# Side-chain replacements in an antibody against an HTH cro/C1-type protein

The target is an HTH cro/C1-type domain-containing protein from Bacillota, or possibly one domain of it.

Target sequence: MSTVDKIKDLCISKDITPTELERILGFGKGVIRNWDKVSPTSDKLKRVADYFNVTTDYLLGRSDQSKIVYDEELTEDEKTAVKAFLDTFRKMKKSK

The site spans helices and loops, combining hydrophobic residues such as Ile12, Ala81, Val82, Phe85, Phe89 and Met92 with charged ones such as Asp15, Glu20, Arg23 and Arg33.

The binder is an antibody Fv with this starting sequence: VH: QVQLVQSGAELKKPGSSVKVSCKASGYTSSVRVINWVKQAPGQGLEWIGRIFLRSGRTHYNQDFKDKATLTVDKSTNTAYMELSSLRSEDTAVYYCARQFLYSLFDWGQGTLVTVSS VL: DIQMTQSPSTLSASVGDRVTITCKASENIMIFLSWYQQKPGKAPKLLIYGAIFLQTGVPSRFSGSGSGTDFTLTISSLQPDDFATYYCGQMDNYLVTFGQGTKVEVK

A model of the two together, with the target as the first chain:
């Protein structure tokens, strides 16, 4: 999975869009999407990692540990739905 | 369970404005994004825009950018849609809906806005 | 903007029939596709999210399939409660687009 794909998965787990993440972090529109083409600065990557409470190594694919961070504010049914959605989205990306 | 309750029907004259409310109740901590949808009589669904309740940030369908203004009162968990310069084409049922997992999970009951002279 | 094309626009069916409604996206929307049911005078109701996931409380005779650009809603055995209008919707590009709707009516 690319760094951009991992960030999209994390956005789903927090029920935000990549556009909202860019706004929260003070990035320009489309900055994160462009990271498939242009490497992020270490500062920007760290700020994304800090927001999701993951490591920069995870975002860069240098760690094999996958961590799905569920929002505490979701009901149990909603957490189940997030997990099912993420599992299906990941399988689709891998089959490309 | 989340419930979205909308304000009542409105009868308006052309050129006036209307403000429709959408109040979330129940398990409101998971209500983060409210979308607004128009349905003209006998027609399909048309997306107006969305508002992010915590930040107040909005996204608009370009067709509604000069027609609709979305706002939020965070203290009451109430989203608002204001329609300006009302014309007969604005006669429709307007729905609010809670966004979750890139889908509209919970819908308000709808608010009929009728514009006639 | 992404266009969502439903077919058919109107479908006449009898109780017990297998009903199939299709939705085609003008661009790849992956799994970001939902199905909604609407009865006259009522708000739309979510049936399927993520192309294939059945919402809580929706009867198991409803199912969704597809990914990418081609999606299908299936009702395995139509019931009287299923005569309604069905919409697909997508949200992949941060905008929301609905199909034109499919009215399922009594034959």

Antibody residues are marked HC (heavy chain) or LC (light chain) and numbered sequentially along each chain; unmarked residues belong to the target. All structures and binding effects here are computed, not measured. Each mutant is built on and compared with the baseline, the best design so far. The first baseline, the starting antibody, cannot be placed confidently on the target.

## LC Phe53Tyr

This replacement adds a hydroxyl to LC Phe53 in CDR-L2, whose contacts are undefined. The resulting antibody is predicted to bind more loosely than the baseline. Its placement is also uncertain, so contacts cannot explain the result.

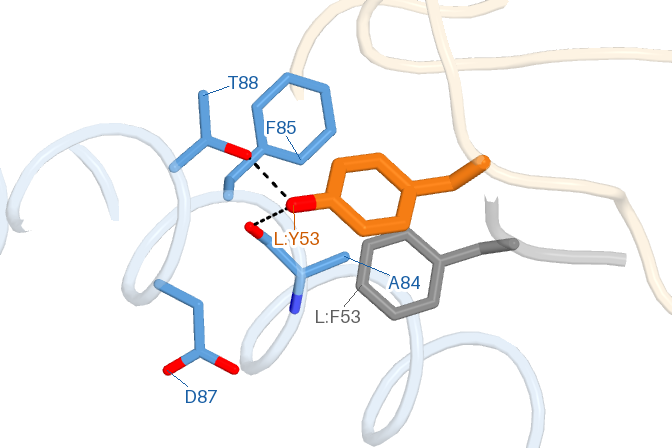
LC Phe53Tyr, with the old side chain gray, the new one orange, and target Ala84, Phe85, Asp87 and Thr88 blue. The close-ups each come from a single predicted structure, whose polar contacts are dashed; a bond that most other predictions lack is treated as absent in the text.

## LC Asn93Asp

LC Asn93 in CDR-L3, also without defined contacts, trades its amide for a carboxylate. The mutant is predicted to perform better and becomes the baseline. A confident pose emerges, in which LC Asp93 hydrogen-bonds to Thr17 and Thr19, touches Pro18 and forms a salt bridge with Arg33. The charge probably anchors the loop among these hydrogen-bond donors.

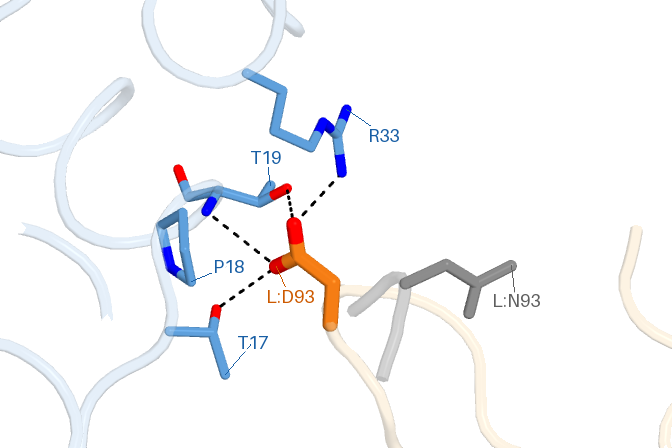
LC Asn93Asp near target Thr17, Pro18, Thr19 and Arg33, with the old binder laid onto the new pose.

## HC Phe100Lys

HC Phe100 in CDR-H3 rests against Asp15, Leu74, Glu78, Ala81 and Val82. With lysine in place, predicted binding falls sharply, and the pose becomes unreliable. Despite the nearby acids, a flexible cation apparently cannot substitute for the ring's packing.

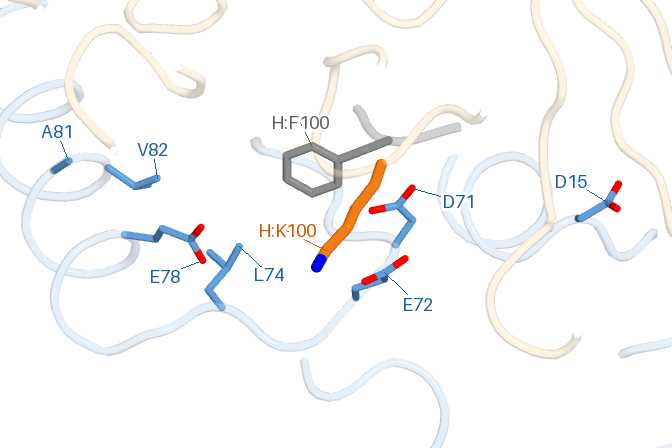
HC Phe100Lys near target Asp15, Leu74, Glu78, Ala81 and Val82.

## HC Phe100Ile

The same ring, with the same neighbors, now gives way to isoleucine. Modelling suggests far poorer binding, again without a dependable pose. Hydrophobicity alone seems insufficient: both replacements point to a need for a broad, flat side chain.

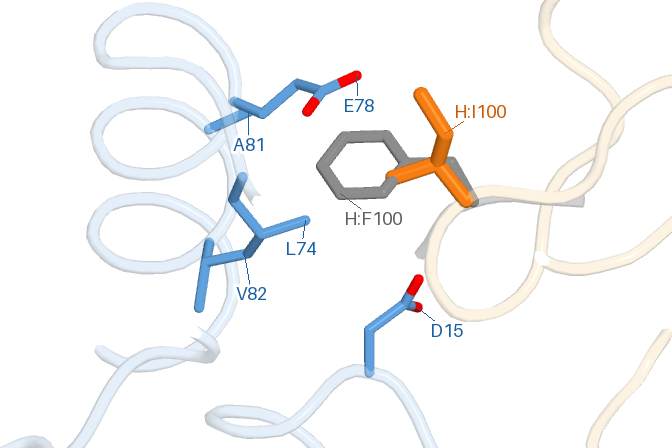
HC Phe100Ile laid onto the earlier pose, near target Asp15, Leu74, Glu78, Ala81 and Val82.

## LC Phe53Ile

In the baseline, LC Phe53 lies against Ala84, Phe85 and Thr88. For the isoleucine mutant, predicted binding improves, and the replacement is kept. LC Ile53 retains Ala84 and Phe85, while LC Tyr49 gains Phe85 and LC Ile31 gains Met92, although some HC contacts disappear. A compact side chain may seat the LC better than either aromatic ring.

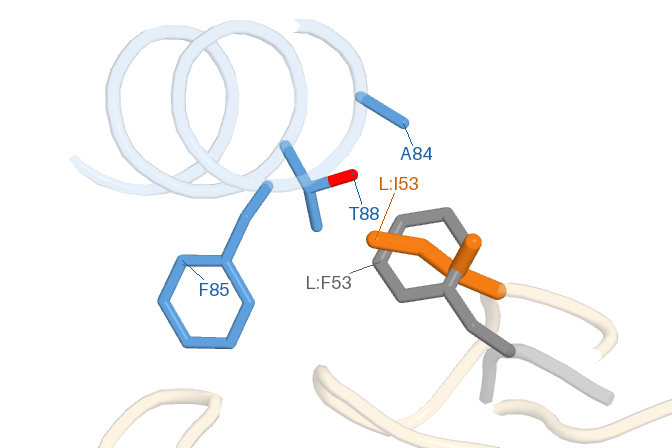
LC Phe53Ile near target Ala84, Phe85 and Thr88.

## HC Arg32Leu

HC Arg32 in CDR-H1 forms salt bridges with Asp71 and Glu73 and hydrogen-bonds to the Lys14 backbone. Leucine is evaluated here, and the result is a much looser predicted binder than the baseline. HC Leu32 finds no lasting partner, and HC Phe100 loses Asp15. A nonpolar group probably suits these acidic surroundings poorly.

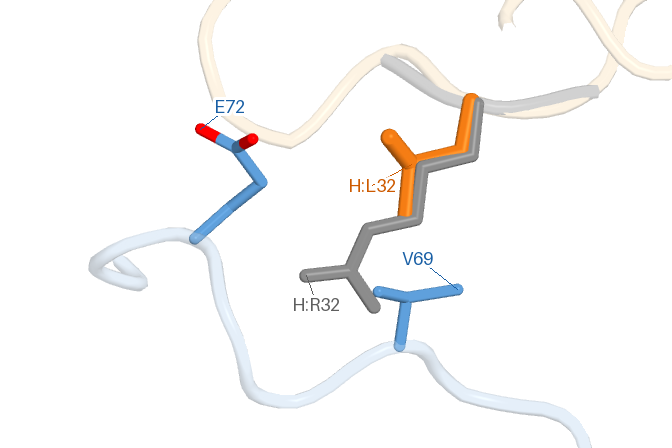
HC Arg32Leu near target Val69 and Glu72, with the old binder laid onto the new pose.

## HC Arg32Gly

Glycine removes that same salt-bridging side chain altogether. This mutant is predicted to perform worse than the baseline, and HC Gly32 makes no stable contact. Lost charge pairing plausibly explains both results, with leucine perhaps costing more because it also puts nonpolar bulk among polar groups.

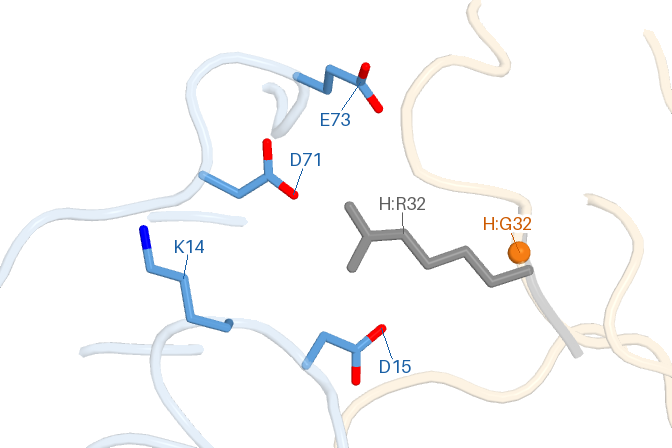
HC Arg32Gly near target Lys14, Asp15, Asp71 and Glu73.

## LC Ile31Met

LC Ile31 in CDR-L1 nestles among Phe85, Thr88, Phe89 and Met92. With methionine in place, computed binding falls steeply. The same partners remain while HC contacts shift, so local contacts do not explain the drop. A longer, more flexible chain may fit less precisely.

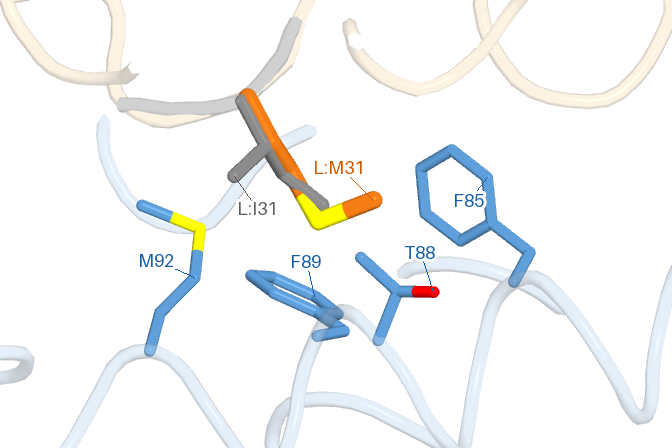
LC Ile31Met near target Phe85, Thr88, Phe89 and Met92, with the old binder laid onto the new pose.

## HC Arg57Tyr

HC Arg57 in CDR-H2 sits against another positive residue, target Arg23. Modelling tyrosine here suggests better binding, and this mutant becomes the baseline. HC Tyr57 still touches Arg23, probably preserving the packing while relieving charge repulsion.

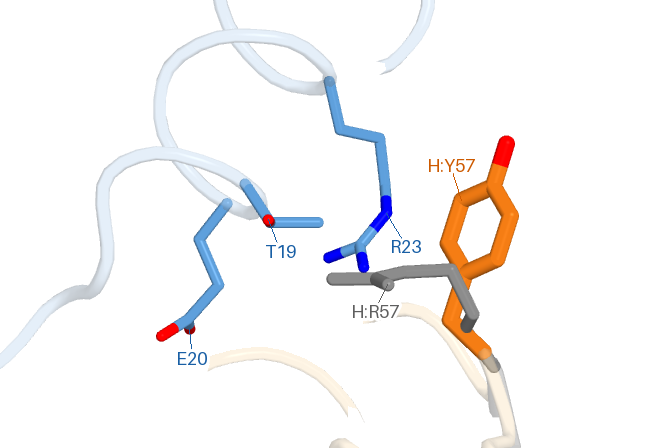
HC Arg57Tyr near target Thr19, Glu20 and Arg23.

## HC Ser55Asp

HC Ser55, also in CDR-H2, has no consistent target partner. For the aspartate mutant, binding is expected to improve, and the replacement is carried forward. HC Asp55 forms a salt bridge with Arg23, the likely source of the gain. Meanwhile, HC Arg32 shifts from the backbone of Lys14 to that of Asp15 and pairs with Glu20.

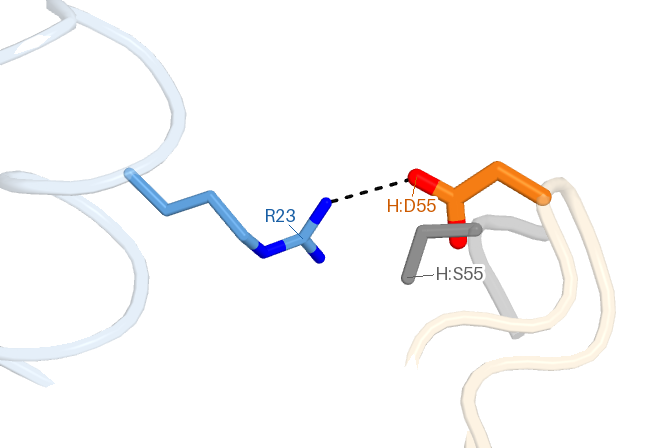
HC Ser55Asp near target Arg23.

## LC Ile31Val

Valine shortens LC Ile31 where it meets Phe85, Thr88, Phe89 and Met92. The resulting antibody is modelled as a looser binder than the baseline. LC Val31 keeps Thr88 and Met92 but misses both aromatic rings. Together with the methionine result, this suggests that reach and shape both matter.

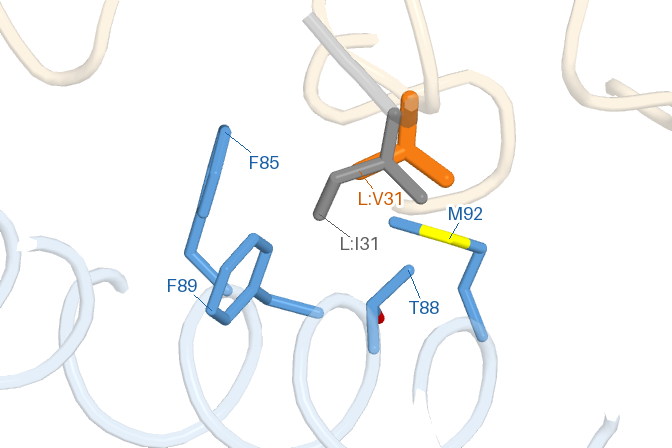
LC Ile31Val near target Phe85, Thr88, Phe89 and Met92.

## LC Phe32Leu

LC Phe32 in CDR-L1 contacts Ile12, Phe85 and Phe89. The leucine mutant performs far worse than the baseline in the prediction. Of those partners only Phe85 remains, so the ring is probably needed to span this hydrophobic patch.

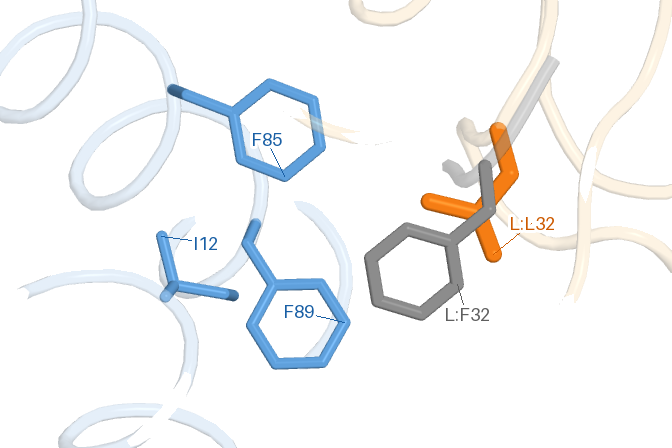
LC Phe32Leu near target Ile12, Phe85 and Phe89.

## LC Met30Thr

LC Met30 in CDR-L1 touches Lys8 and Met92. With threonine in place, predicted binding stays about level, and the baseline is unchanged. LC Thr30 keeps only Met92, suggesting that the Lys8 contact adds little.

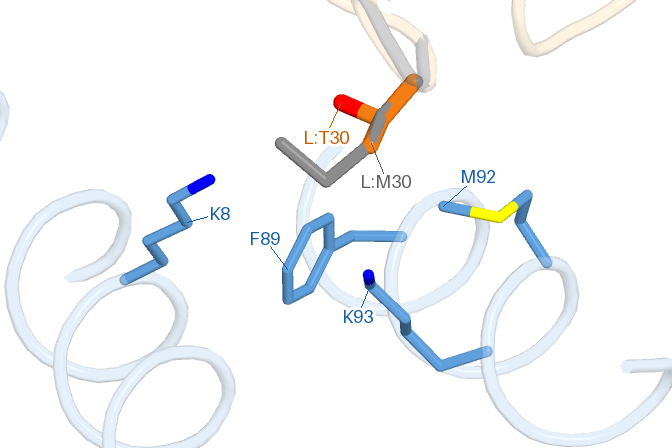
LC Met30Thr near target Lys8, Phe89, Met92 and Lys93.

## HC Leu101Phe

HC Leu101 in CDR-H3 fits against Ala81, Val82 and Phe85, while its backbone hydrogen-bonds to Asp15. Modelling phenylalanine here suggests much poorer binding. The antibody no longer settles into a clear pose, perhaps because the ring overfills a snug space.

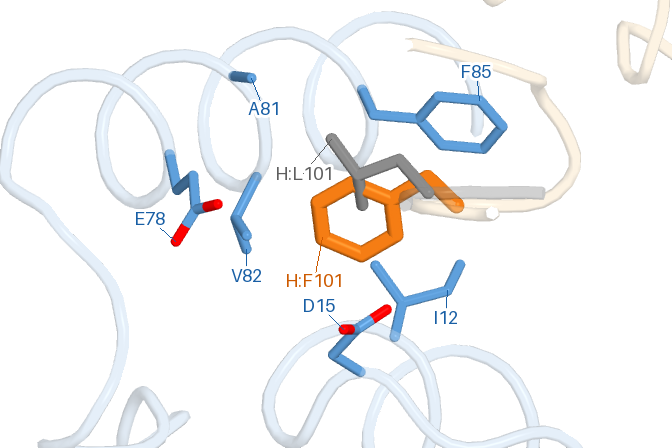
HC Leu101Phe near target Asp15, Ala81, Val82 and Phe85.

## HC Ser30Ile

HC Ser30 in CDR-H1 only grazes Glu73. For the isoleucine mutant, predicted binding is essentially unchanged, so serine stays. HC Ile30 leans on Glu73 and HC Ser29 gains a hydrogen bond to Glu78, but these extra contacts apparently bring no net benefit.

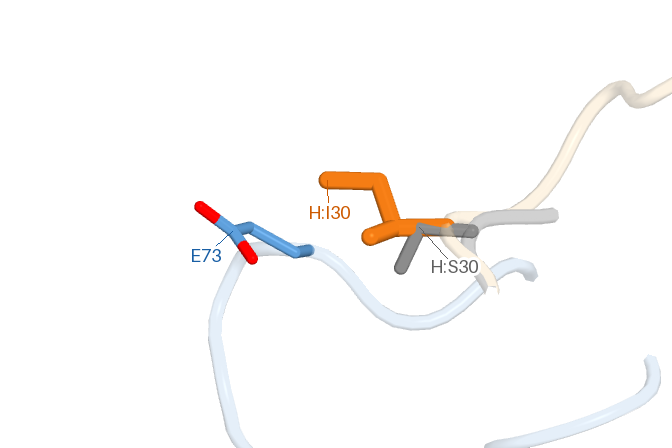
HC Ser30Ile near target Glu73.

## LC Asp93Gln

LC Asp93 hydrogen-bonds to Thr17 and Thr19 and pairs with Arg33. Glutamine is evaluated in its place, giving a looser predicted binder than the baseline. LC Gln93 hydrogen-bonds to Arg33 but loses the salt bridge and both threonines. Since asparagine also trails aspartate, the negative charge probably matters.

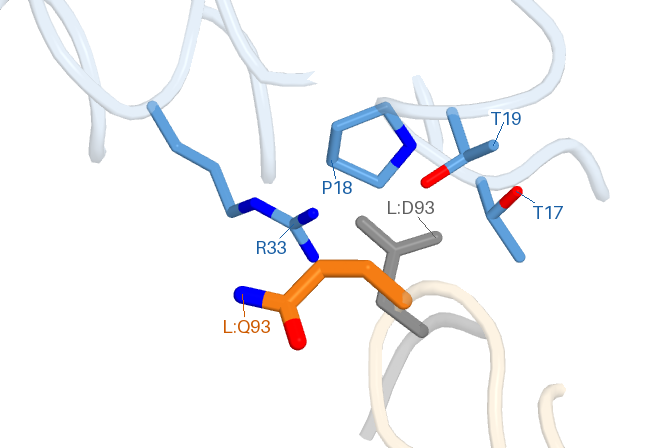
LC Asp93Gln near target Thr17, Pro18, Thr19 and Arg33.

## The final design and what the target wants

The best design carries LC Asn93Asp + LC Phe53Ile + HC Arg57Tyr + HC Ser55Asp. It has a confidently modelled interface and is predicted to bind far better than the starting antibody.

Final sequence: VH: QVQLVQSGAELKKPGSSVKVSCKASGYTSSVRVINWVKQAPGQGLEWIGRIFLRDGYTHYNQDFKDKATLTVDKSTNTAYMELSSLRSEDTAVYYCARQFLYSLFDWGQGTLVTVSS VL: DIQMTQSPSTLSASVGDRVTITCKASENIMIFLSWYQQKPGKAPKLLIYGAIILQTGVPSRFSGSGSGTDFTLTISSLQPDDFATYYCGQMDDYLVTFGQGTKVEVK

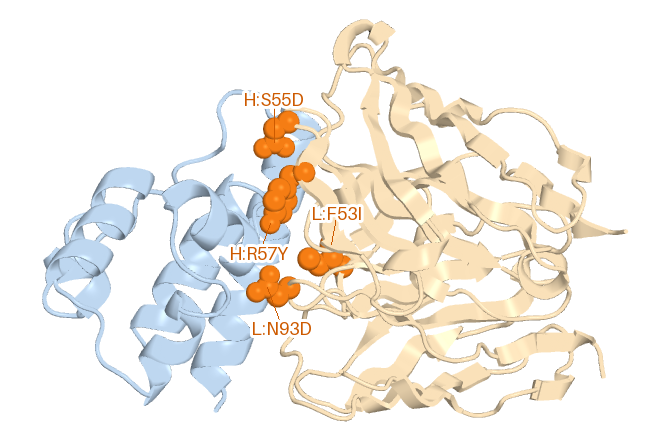
The final complex, with the target pale blue, the binder pale orange and the replaced side chains as orange spheres.

The predictions favor a closely fitted hydrophobic core along the target surface from Ala81 to Met92: aromatic rings at HC 100 and LC 32, leucine at HC 101, and isoleucine at LC 31 and LC 53. Around it, they favor complementary polar groups: aspartate at LC 93 for Thr17, Thr19 and Arg33, arginine at HC 32 for the nearby acids, and aspartate at HC 55 with tyrosine at HC 57 for Arg23.

HC 30 and LC 30 tolerate the replacements tried. The predictions argue against shrinking, enlarging or reshaping the favored core side chains, putting lysine at HC 100, neutralizing HC 32 or LC 93, and leaving a positive charge beside target Arg23.